Nanobody variants against a phage ABA sandwich domain-containing protein

The target was a phage ABA sandwich domain-containing protein from bacteria.

Target sequence: MITDRELLELAAKTVGVNGQYFWNIDDAGIETEGGRVWNPLSDDGDALRLAVTLRFRVSTPTAGVRYGERAVAESQDRPHGVFSNCGDEALDKADPLAATRRAIVRAAAEIGKTMPS

Starting nanobody sequence, numbered sequentially along the chain: QVQLQESGGGLVQPGGSLRLSCAASGFMIRPTVMSWVRQAPGEGREWVSSIPPDGGIQYYADSVKGRFTIARDNVKNTLYLLMDSLKSDDTAVYYCARVDMLSGDLFSSWGQGTQVTVSS

The predicted pose of the binder on its target:
């Protein structure tokens, strides 16, 4: 099972976010120059910029006619062909914002797996 | 100091080609997503194309797919836009921009732009 650290490292690669994974009791993510911690799993702005930059089509759990009540992020660019939900149907119901962020990050991570290190 | 300087614009006939360049200084383009954005007279800015750090996937607006090619040369610290089959609708000032994943504005640094005019 892929960890949140691995998801974030793969997603960061797709959009050129550079830094080391940082974790403490208050915060987690990719610590960038200047001390700003990047984490699209937890930050709405980080997630939105990630989705826009990668040109994802995003469906939220509350607008889920096409994919049921699931958050989905998918690539509009055919060569990549990525499609991800949040990986946890209970999260879609309990916290639609977190589910949507996670779907975006999981889709970005799938792209990151195809990129050279 | 971050600077971006576009060049290569000009006047061309419909169906013509141009190659735009963007020389970056004050930062390395290698680790960033770089983009081209254009602005036609009297209109807002329109995203044209983006290229990720490794150059493996290029993204294009539907209006330019198949006609434009974005490329990067990380050794020369330069971004390119190769434009083919130009149409009058492509007339605009073309800006190169650095994508900023950390701030409220996605495009945080801009050049002065280069004018592309496609005349019938």
């Amino acid at each position: 099972m892929i960890t949140d650290r691995e998801l974030l490292e793969l997603a960061a690669k797709t959009v050129g976010v550079n830094g080391q994974y940082f974790w403490n009791i208050d915060d987690a993510g990719i610590e960038t120059e200047g001390g700003r911690v990047w984490n699209p799993l937890s930050d709405d702005g980080d997630a939105l910029r990630l989705a826009v930059t990668l040109r994802f089509r995003v469906s939220t759990p509350t607008a889920g006619v096409r994919y049921g009540e699931r958050a989905v992020a998918e690539s509009q660019d055919r060569p990549h062909g990525v499609f991800s939900n949040c990986g946890d149907e209970a999260l879609d119901k309990a916290d639609p914002l977190a589910a949507t962020r996670r779907a975006i990050v999981r889709a970005a991570a799938e792209i990151g797996k195809t990129m050279p290190s | 100091q971050v600077q971006l300087q576009e060049s290569g614009g000009g006047l061309v006939q419909p169906g013509g080609s141009l190659r735009l360049s963007c020389a970056a200084s004050g930062f390395m383009i290698r680790p960033t997503v770089m983009s081209w954005v254009r602005q036609a007279p009297g209109e807002g800015r329109e995203w044209v194309s983006s290229i990720p750090p490794d150059g493996g996937i290029q993204y294009y607006a539907d209006s330019v797919k198949g006609r434009f090619t974005i490329a990067r040369d990380n050794v020369k610290n330069t971004l390119y836009l190769l434009m083919d089959s130009l149409k009058s609708d492509d007339t605009a000032v073309y800006y190169c921009a650095r994508v900023d994943m950390l701030s409220g504005d996605l495009f945080s640094s801009w050049g002065q732009g280069t004018q592309v005019t496609v005349s019938s």

All the structures and binding effects described here were predicted by computation, and none was measured.

The first candidate carried S103Y in the nanobody's CDR3 loop, a replacement predicted to be strongly deleterious. Ser103 had made a backbone hydrogen bond to target Arg49, but with tyrosine there the model could not place the nanobody reliably. Tyrosine has the same backbone groups as serine, so the trouble probably lay in fitting its large, rigid ring. The starting design remained the parent sequence.

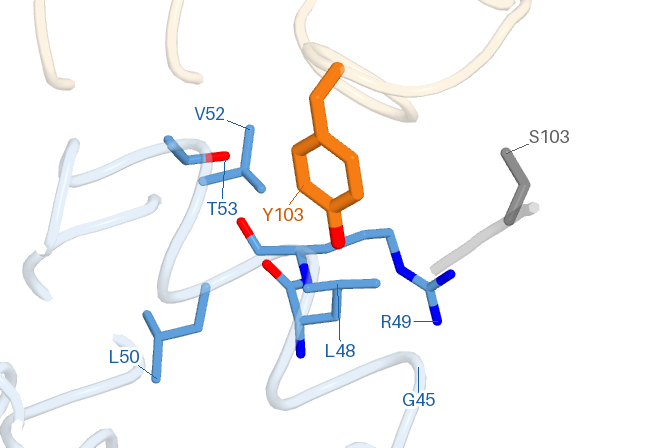
S103Y overlaid on the parent's pose near target Arg49, Val52 and Thr53, with the old side chain in gray, the new one in orange and target residues in blue. Each close-up shows one of several predicted models, with close polar atoms joined by dashes; the text goes by what most predictions agree on, which may be fewer bonds.

With D54L in CDR2 and L106W in CDR3, the modelled interaction got much weaker. Binder Asp54 had rested against target Met115, and binder Leu106 against target Arg49. The candidate had no dependable binding arrangement and was dropped. Tryptophan may have been too bulky beside the arginine, although either replacement could have been responsible.

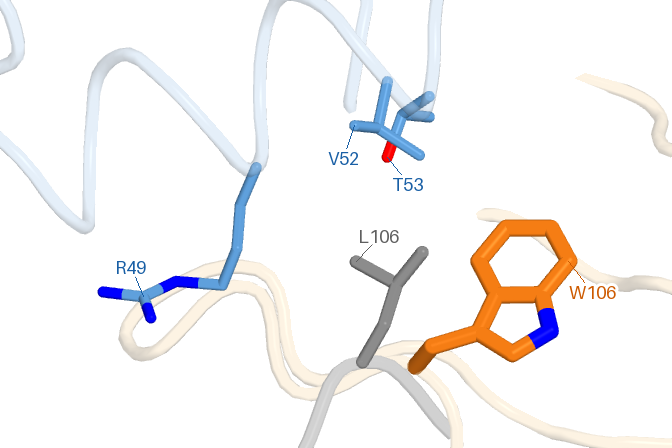
L106W superimposed on the parent's pose, with target Arg49, Val52 and Thr53.

D100E, in CDR3, made the nanobody far less likely to bind, by the model, and was not kept. Binder Asp100 had only grazed target Arg49, yet the glutamate version could not be positioned with confidence. So light a contact does not explain the result. Glutamate keeps the charge and adds a methylene group, which suggests that side-chain length mattered, perhaps for the shape of the loop.

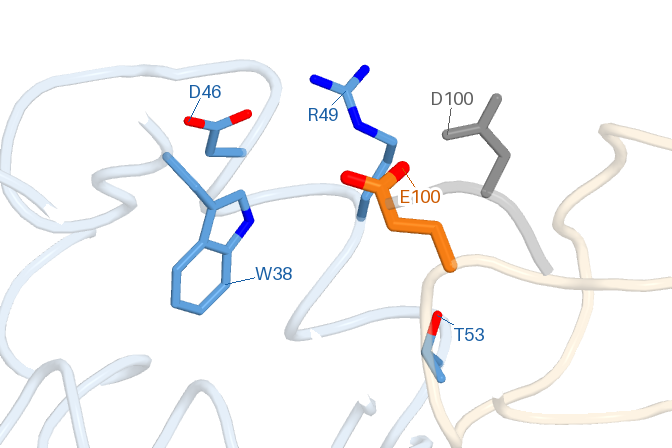
D100E laid onto the parent's pose, beside target Trp38, Asp46, Arg49 and Thr53.

The pair P31N, in CDR1, and D54N was predicted to be beneficial. Binder Pro31 had made a backbone hydrogen bond to target Asn18, whereas Asn31 only brushed target Gly16 and Asn18. Binder Asn54 lightly touched target Met115 and Pro116, where Asp54 had packed against the methionine. These lighter contacts do not account for the gain, and neither replacement can be credited alone. The candidate became the parent sequence, carrying both forward.

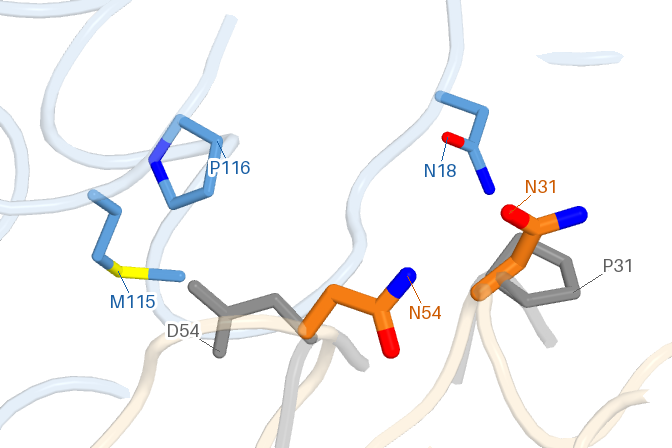
P31N and D54N with target Asn18, Met115 and Pro116.

The modelled interaction got weaker with G56L, in CDR2. Binder Gly56 had been just within reach of target Met115, and leucine found no lasting contact with the target. Glycine allows backbone angles that other residues adopt poorly, so the replacement may have strained the loop while gaining nothing in return. Glycine stayed in the parent sequence.

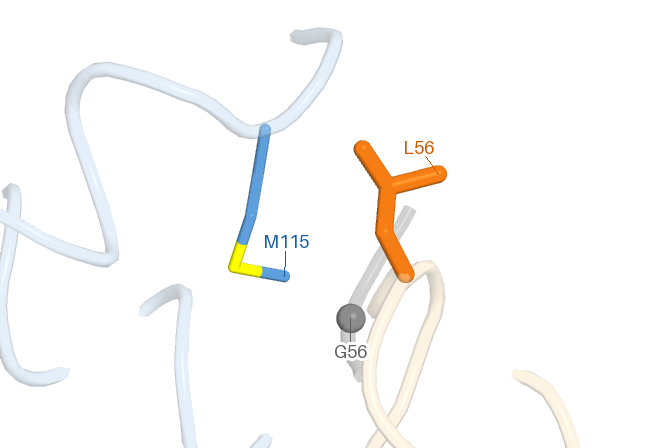
G56L and target Met115.

Combining G56L with V99I, in CDR3, was predicted to be severely deleterious. Binder Gly56 and Val99 had made only glancing contact with target Met115 and Thr53, respectively, but no convincing complex emerged once both were changed. Since G56L alone had cost less, isoleucine's extra methyl group probably added to the harm, at least in this pairing. Neither replacement was retained.

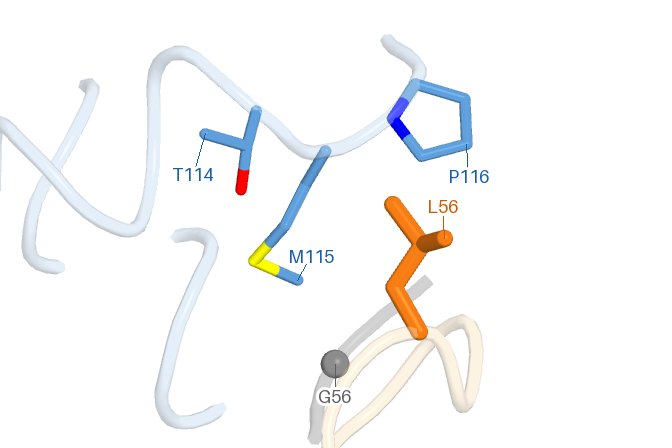
G56L with target Thr114, Met115 and Pro116.

By the model, V33Y in CDR1 left the nanobody less likely to bind. Binder Val33 had packed against target Val15 and Thr53, both in helices. Tyrosine kept those contacts and added a hydrogen bond to the backbone of Thr53, but elsewhere binder Tyr59 lost its packing against target Leu54. The larger ring may have shifted the neighboring interface enough to outweigh the new bond. The parent sequence was unchanged.

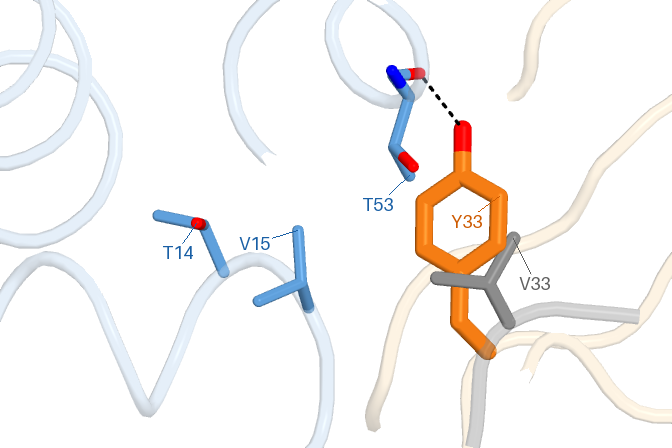
V33Y beside target Thr14, Val15 and Thr53.

V33N, at the same position, made the modelled interaction far weaker. Valine's contacts with target Val15 and Thr53 gave way to an uncertain placement of the whole nanobody. Asparagine is close to valine in size but polar, and its amide is costly to bury against methyl groups. Together with the tyrosine result, this suggested a site suited to a compact, nonpolar side chain, and valine was kept.

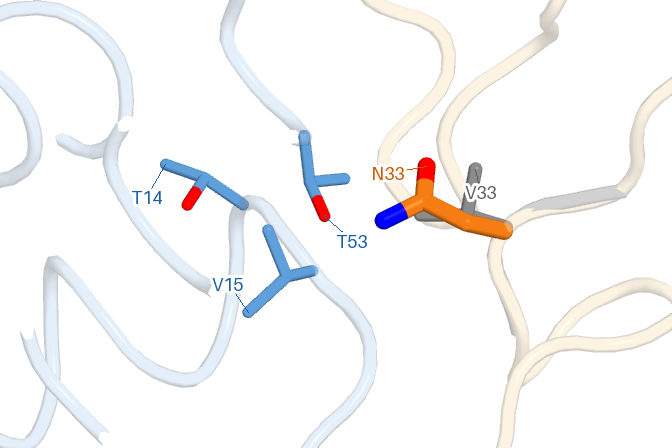
V33N overlaid on the parent's pose, with target Thr14, Val15 and Thr53.

A candidate with G55I in CDR2 and L102D in CDR3 was much less likely to bind, by the model. Binder Gly55 had skimmed target Met115 and Pro116. Binder Leu102 had lain against Thr32, Arg36 and Trp38 on the target's strands, with a backbone hydrogen bond to Arg36. The candidate yielded no trustworthy pose and was set aside. Aspartate would be a poor substitute for leucine against a tryptophan ring, though the loss of a flexible glycine may also have mattered.

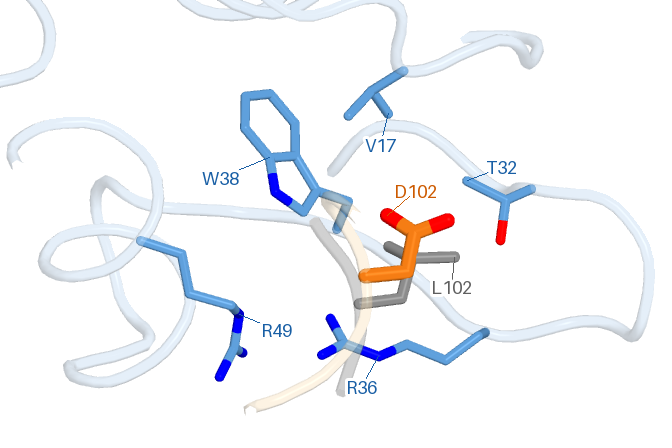
L102D superimposed on the parent's pose, near target Thr32, Arg36 and Trp38.

With I57Y and Q58T, both in CDR2, the modelled interaction got stronger. Binder Ile57 had packed against Arg78 and His80 in a target loop, and tyrosine lay along Asp77, Arg78 and Pro79 of that loop. A flat ring can suit proline and the long carbon chain of arginine, which may explain the gain. Binder position 58 had no persistent target contact before or after, but an indirect contribution could not be excluded. Both replacements entered the parent sequence.

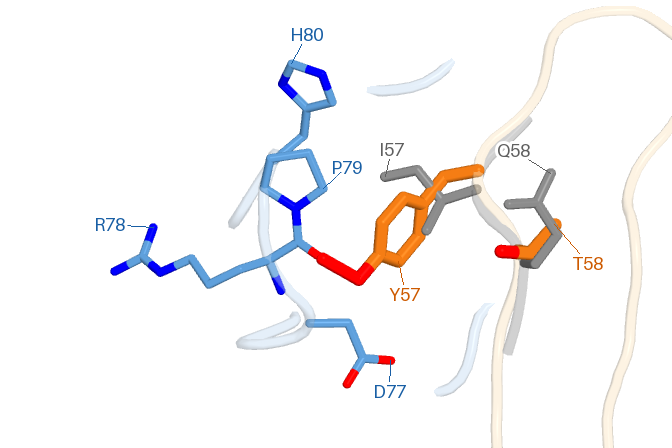
I57Y and Q58T with target Asp77, Arg78, Pro79 and His80.

P52L, also in CDR2, was predicted to be beneficial. Binder Pro52 had scarcely reached target Thr14, whereas leucine packed against target Leu54 and Met115. Binder Tyr57 also settled differently, now lying against target His80 and Ile111 and forming a hydrogen bond to Thr114. Leucine plausibly filled a hydrophobic patch beyond proline's reach, and removing the proline ring may have let the loop adjust. This candidate became the parent sequence.

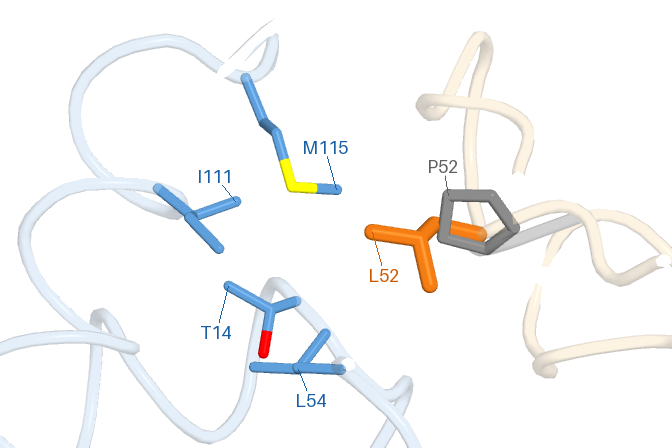
P52L among target Thr14, Leu54, Ile111 and Met115.

Pairing V33Y with S103E weakened the modelled interaction greatly, and neither was adopted. In the parent sequence, Val33 sat against target Val15 and Thr53, and Ser103 made its backbone hydrogen bond to target Arg49. The candidate could not be placed with any certainty. Glutamate might seem a natural partner for that arginine, but any attraction failed to rescue it. Because V33Y had been unfavorable in an earlier parent sequence, glutamate's share of the loss was unclear.

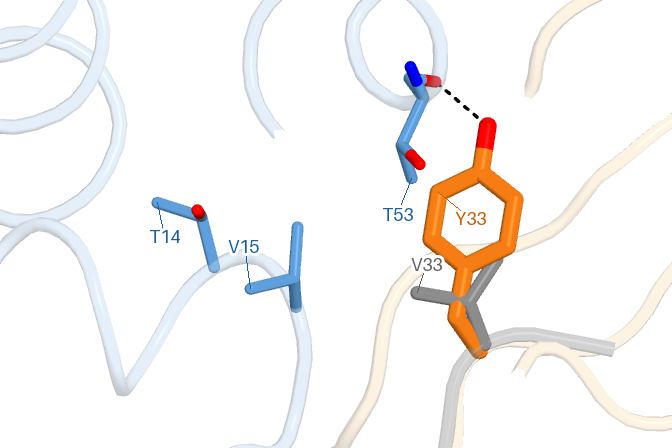
V33Y with target Thr14, Val15 and Thr53.

The CDR1 replacement M28T was predicted to be about neutral. Neither methionine nor threonine held a steady contact with the target, which probably explains the tolerance. Elsewhere, binder Tyr59 gained packing against target Leu54 while binder Leu52 lost it against target Met115, shifts that may have offset each other. The parent sequence kept Met28.

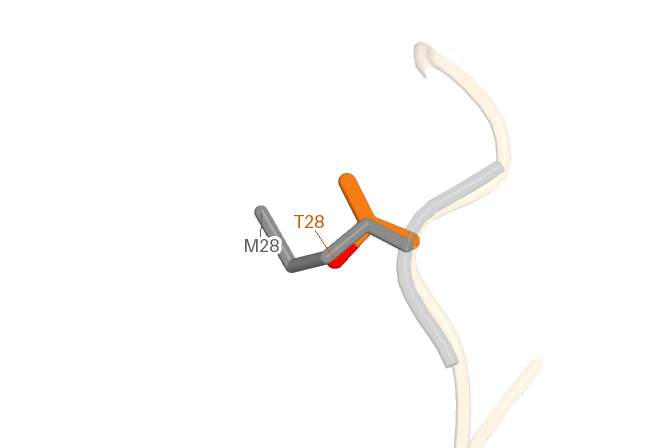
M28T, with no target residue near enough to be drawn.

Y59D in CDR2 and M101E in CDR3 together left the nanobody far less likely to bind, by the model. Binder Tyr59 had leaned on target Arg55 and Asp77. Binder Met101 had nestled among target Val15, Val17, Arg49, Leu50 and Thr53, with a backbone hydrogen bond to Arg49. No reliable complex was found, and the candidate was discarded. Putting carboxylates in place of these packing side chains was probably costly, but the pair could not show which mattered more.

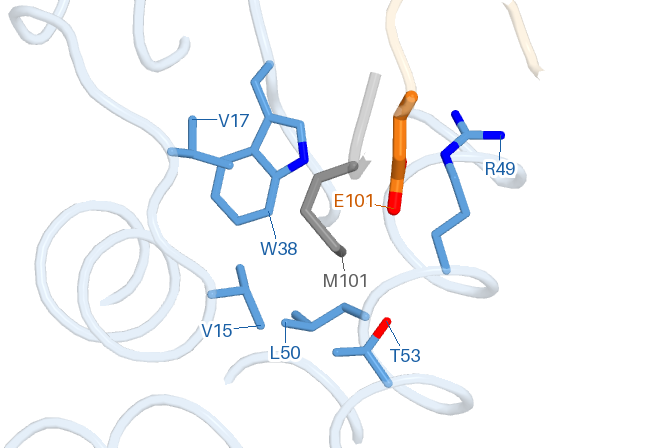
M101E laid onto the parent's pose, among target Val15, Val17, Arg49, Leu50 and Thr53.

The combination of Y57L and S103L was predicted to be deleterious. Binder Tyr57 had packed against target His80 and Ile111 and hydrogen bonded to Thr114, while leucine, lacking both ring and hydroxyl, merely brushed target Arg78 and Ile111. Binder Leu103 preserved the backbone hydrogen bond to target Arg49, so that bond did not require serine. The contacts pointed to position 57 as the likelier cause, without isolating it. Neither replacement went forward.

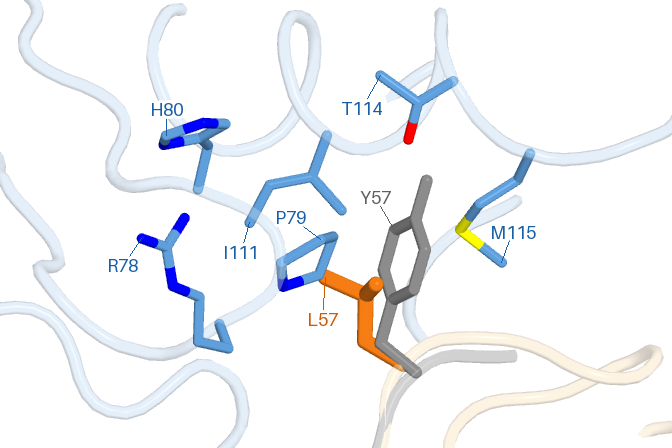
Y57L near target Arg78, His80, Ile111 and Thr114.

With P53D, in CDR2, the modelled interaction got much weaker. Binder Pro53 had fitted against Thr14 and Val15 on a target helix. Aspartate made only faint contact with target Lys13, Thr14 and Gly16, and neighboring binder Leu52 lost its packing against target Met115. Proline likely supplied both a nonpolar surface and a useful restraint on the loop, and the nearby lysine evidently did not compensate. Proline was retained.

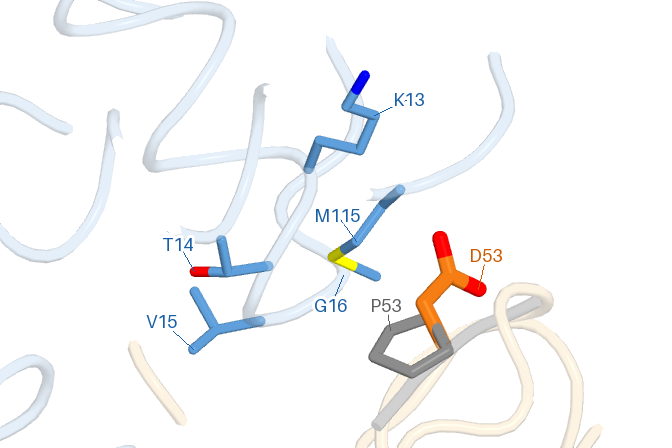
P53D with target Lys13, Thr14, Val15, Gly16 and Met115.

On its own, M101E was predicted to be strongly deleterious, and the parent sequence stood. Methionine had occupied the largely nonpolar pocket around target Val15, Val17 and Leu50, and with glutamate the model again found no credible pose. This replacement was thus enough for a large loss without Y59D. Burying a charge there probably cost more than target Arg49 could repay.

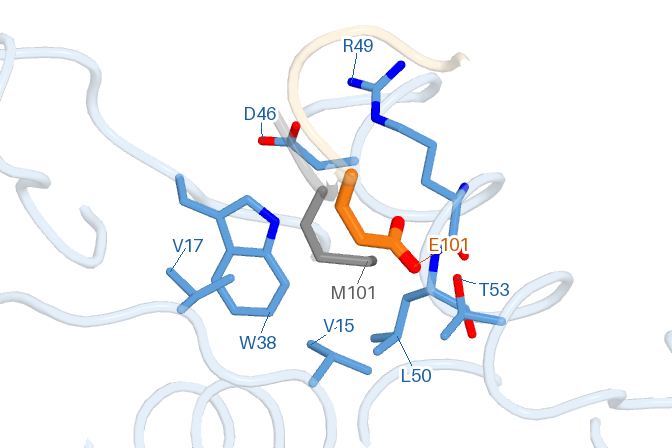
M101E overlaid on the parent's pose, with target Val15, Val17, Asp46, Arg49 and Leu50.

The best design overall was the candidate that added P52L to P31N, D54N, I57Y and Q58T. By the model, it was far more likely to bind than the starting nanobody, although confidence in its predicted interface was only moderate.

Final sequence: QVQLQESGGGLVQPGGSLRLSCAASGFMIRNTVMSWVRQAPGEGREWVSSILPNGGYTYYADSVKGRFTIARDNVKNTLYLLMDSLKSDDTAVYYCARVDMLSGDLFSSWGQGTQVTVSS

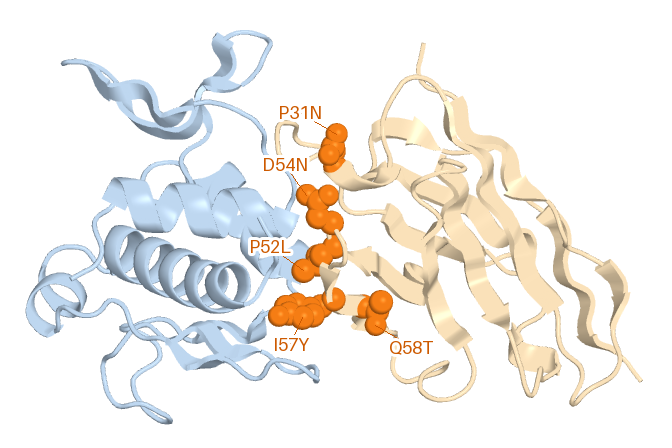
The whole final complex, with the target in pale blue, the nanobody in pale orange and the side chains changed by P31N, P52L, D54N, I57Y and Q58T as orange spheres.

Against this target, the predictions favored an interface built largely on close nonpolar packing. In the binder's CDR3, that meant a hydrophobic Met101 in the pocket around target Val15, Val17 and Leu50, and Leu102 against the strands bearing target Thr32, Arg36 and Trp38. Target Arg49 was held by backbone hydrogen bonds from binder Met101 and Ser103 and by packing from Leu106. Beside target Val15, the model preferred compact, nonpolar residues, with valine at binder position 33 and proline at 53.

The predictions also favored leucine at binder position 52, reaching target Leu54 and Met115, and a CDR2 with tyrosine at 57, offering a ring to target His80 and Ile111 and a hydrogen bond to Thr114. Binder Tyr59 and framework Trp47 covered target Arg55, and framework Lys65 formed a salt bridge with target Asp77. Asn31, Asn54 and Thr58 came into the binder in beneficial pairs without clear roles of their own, and position 28 tolerated threonine.

The model disfavored acidic replacements at binder positions 53 and 101, despite nearby positive charges on the target, as well as tyrosine at 33 or 103 and asparagine at 33. It also penalized enlarging binder Gly56 or Asp100, so even some residues that hardly met the target were predicted to be best left alone.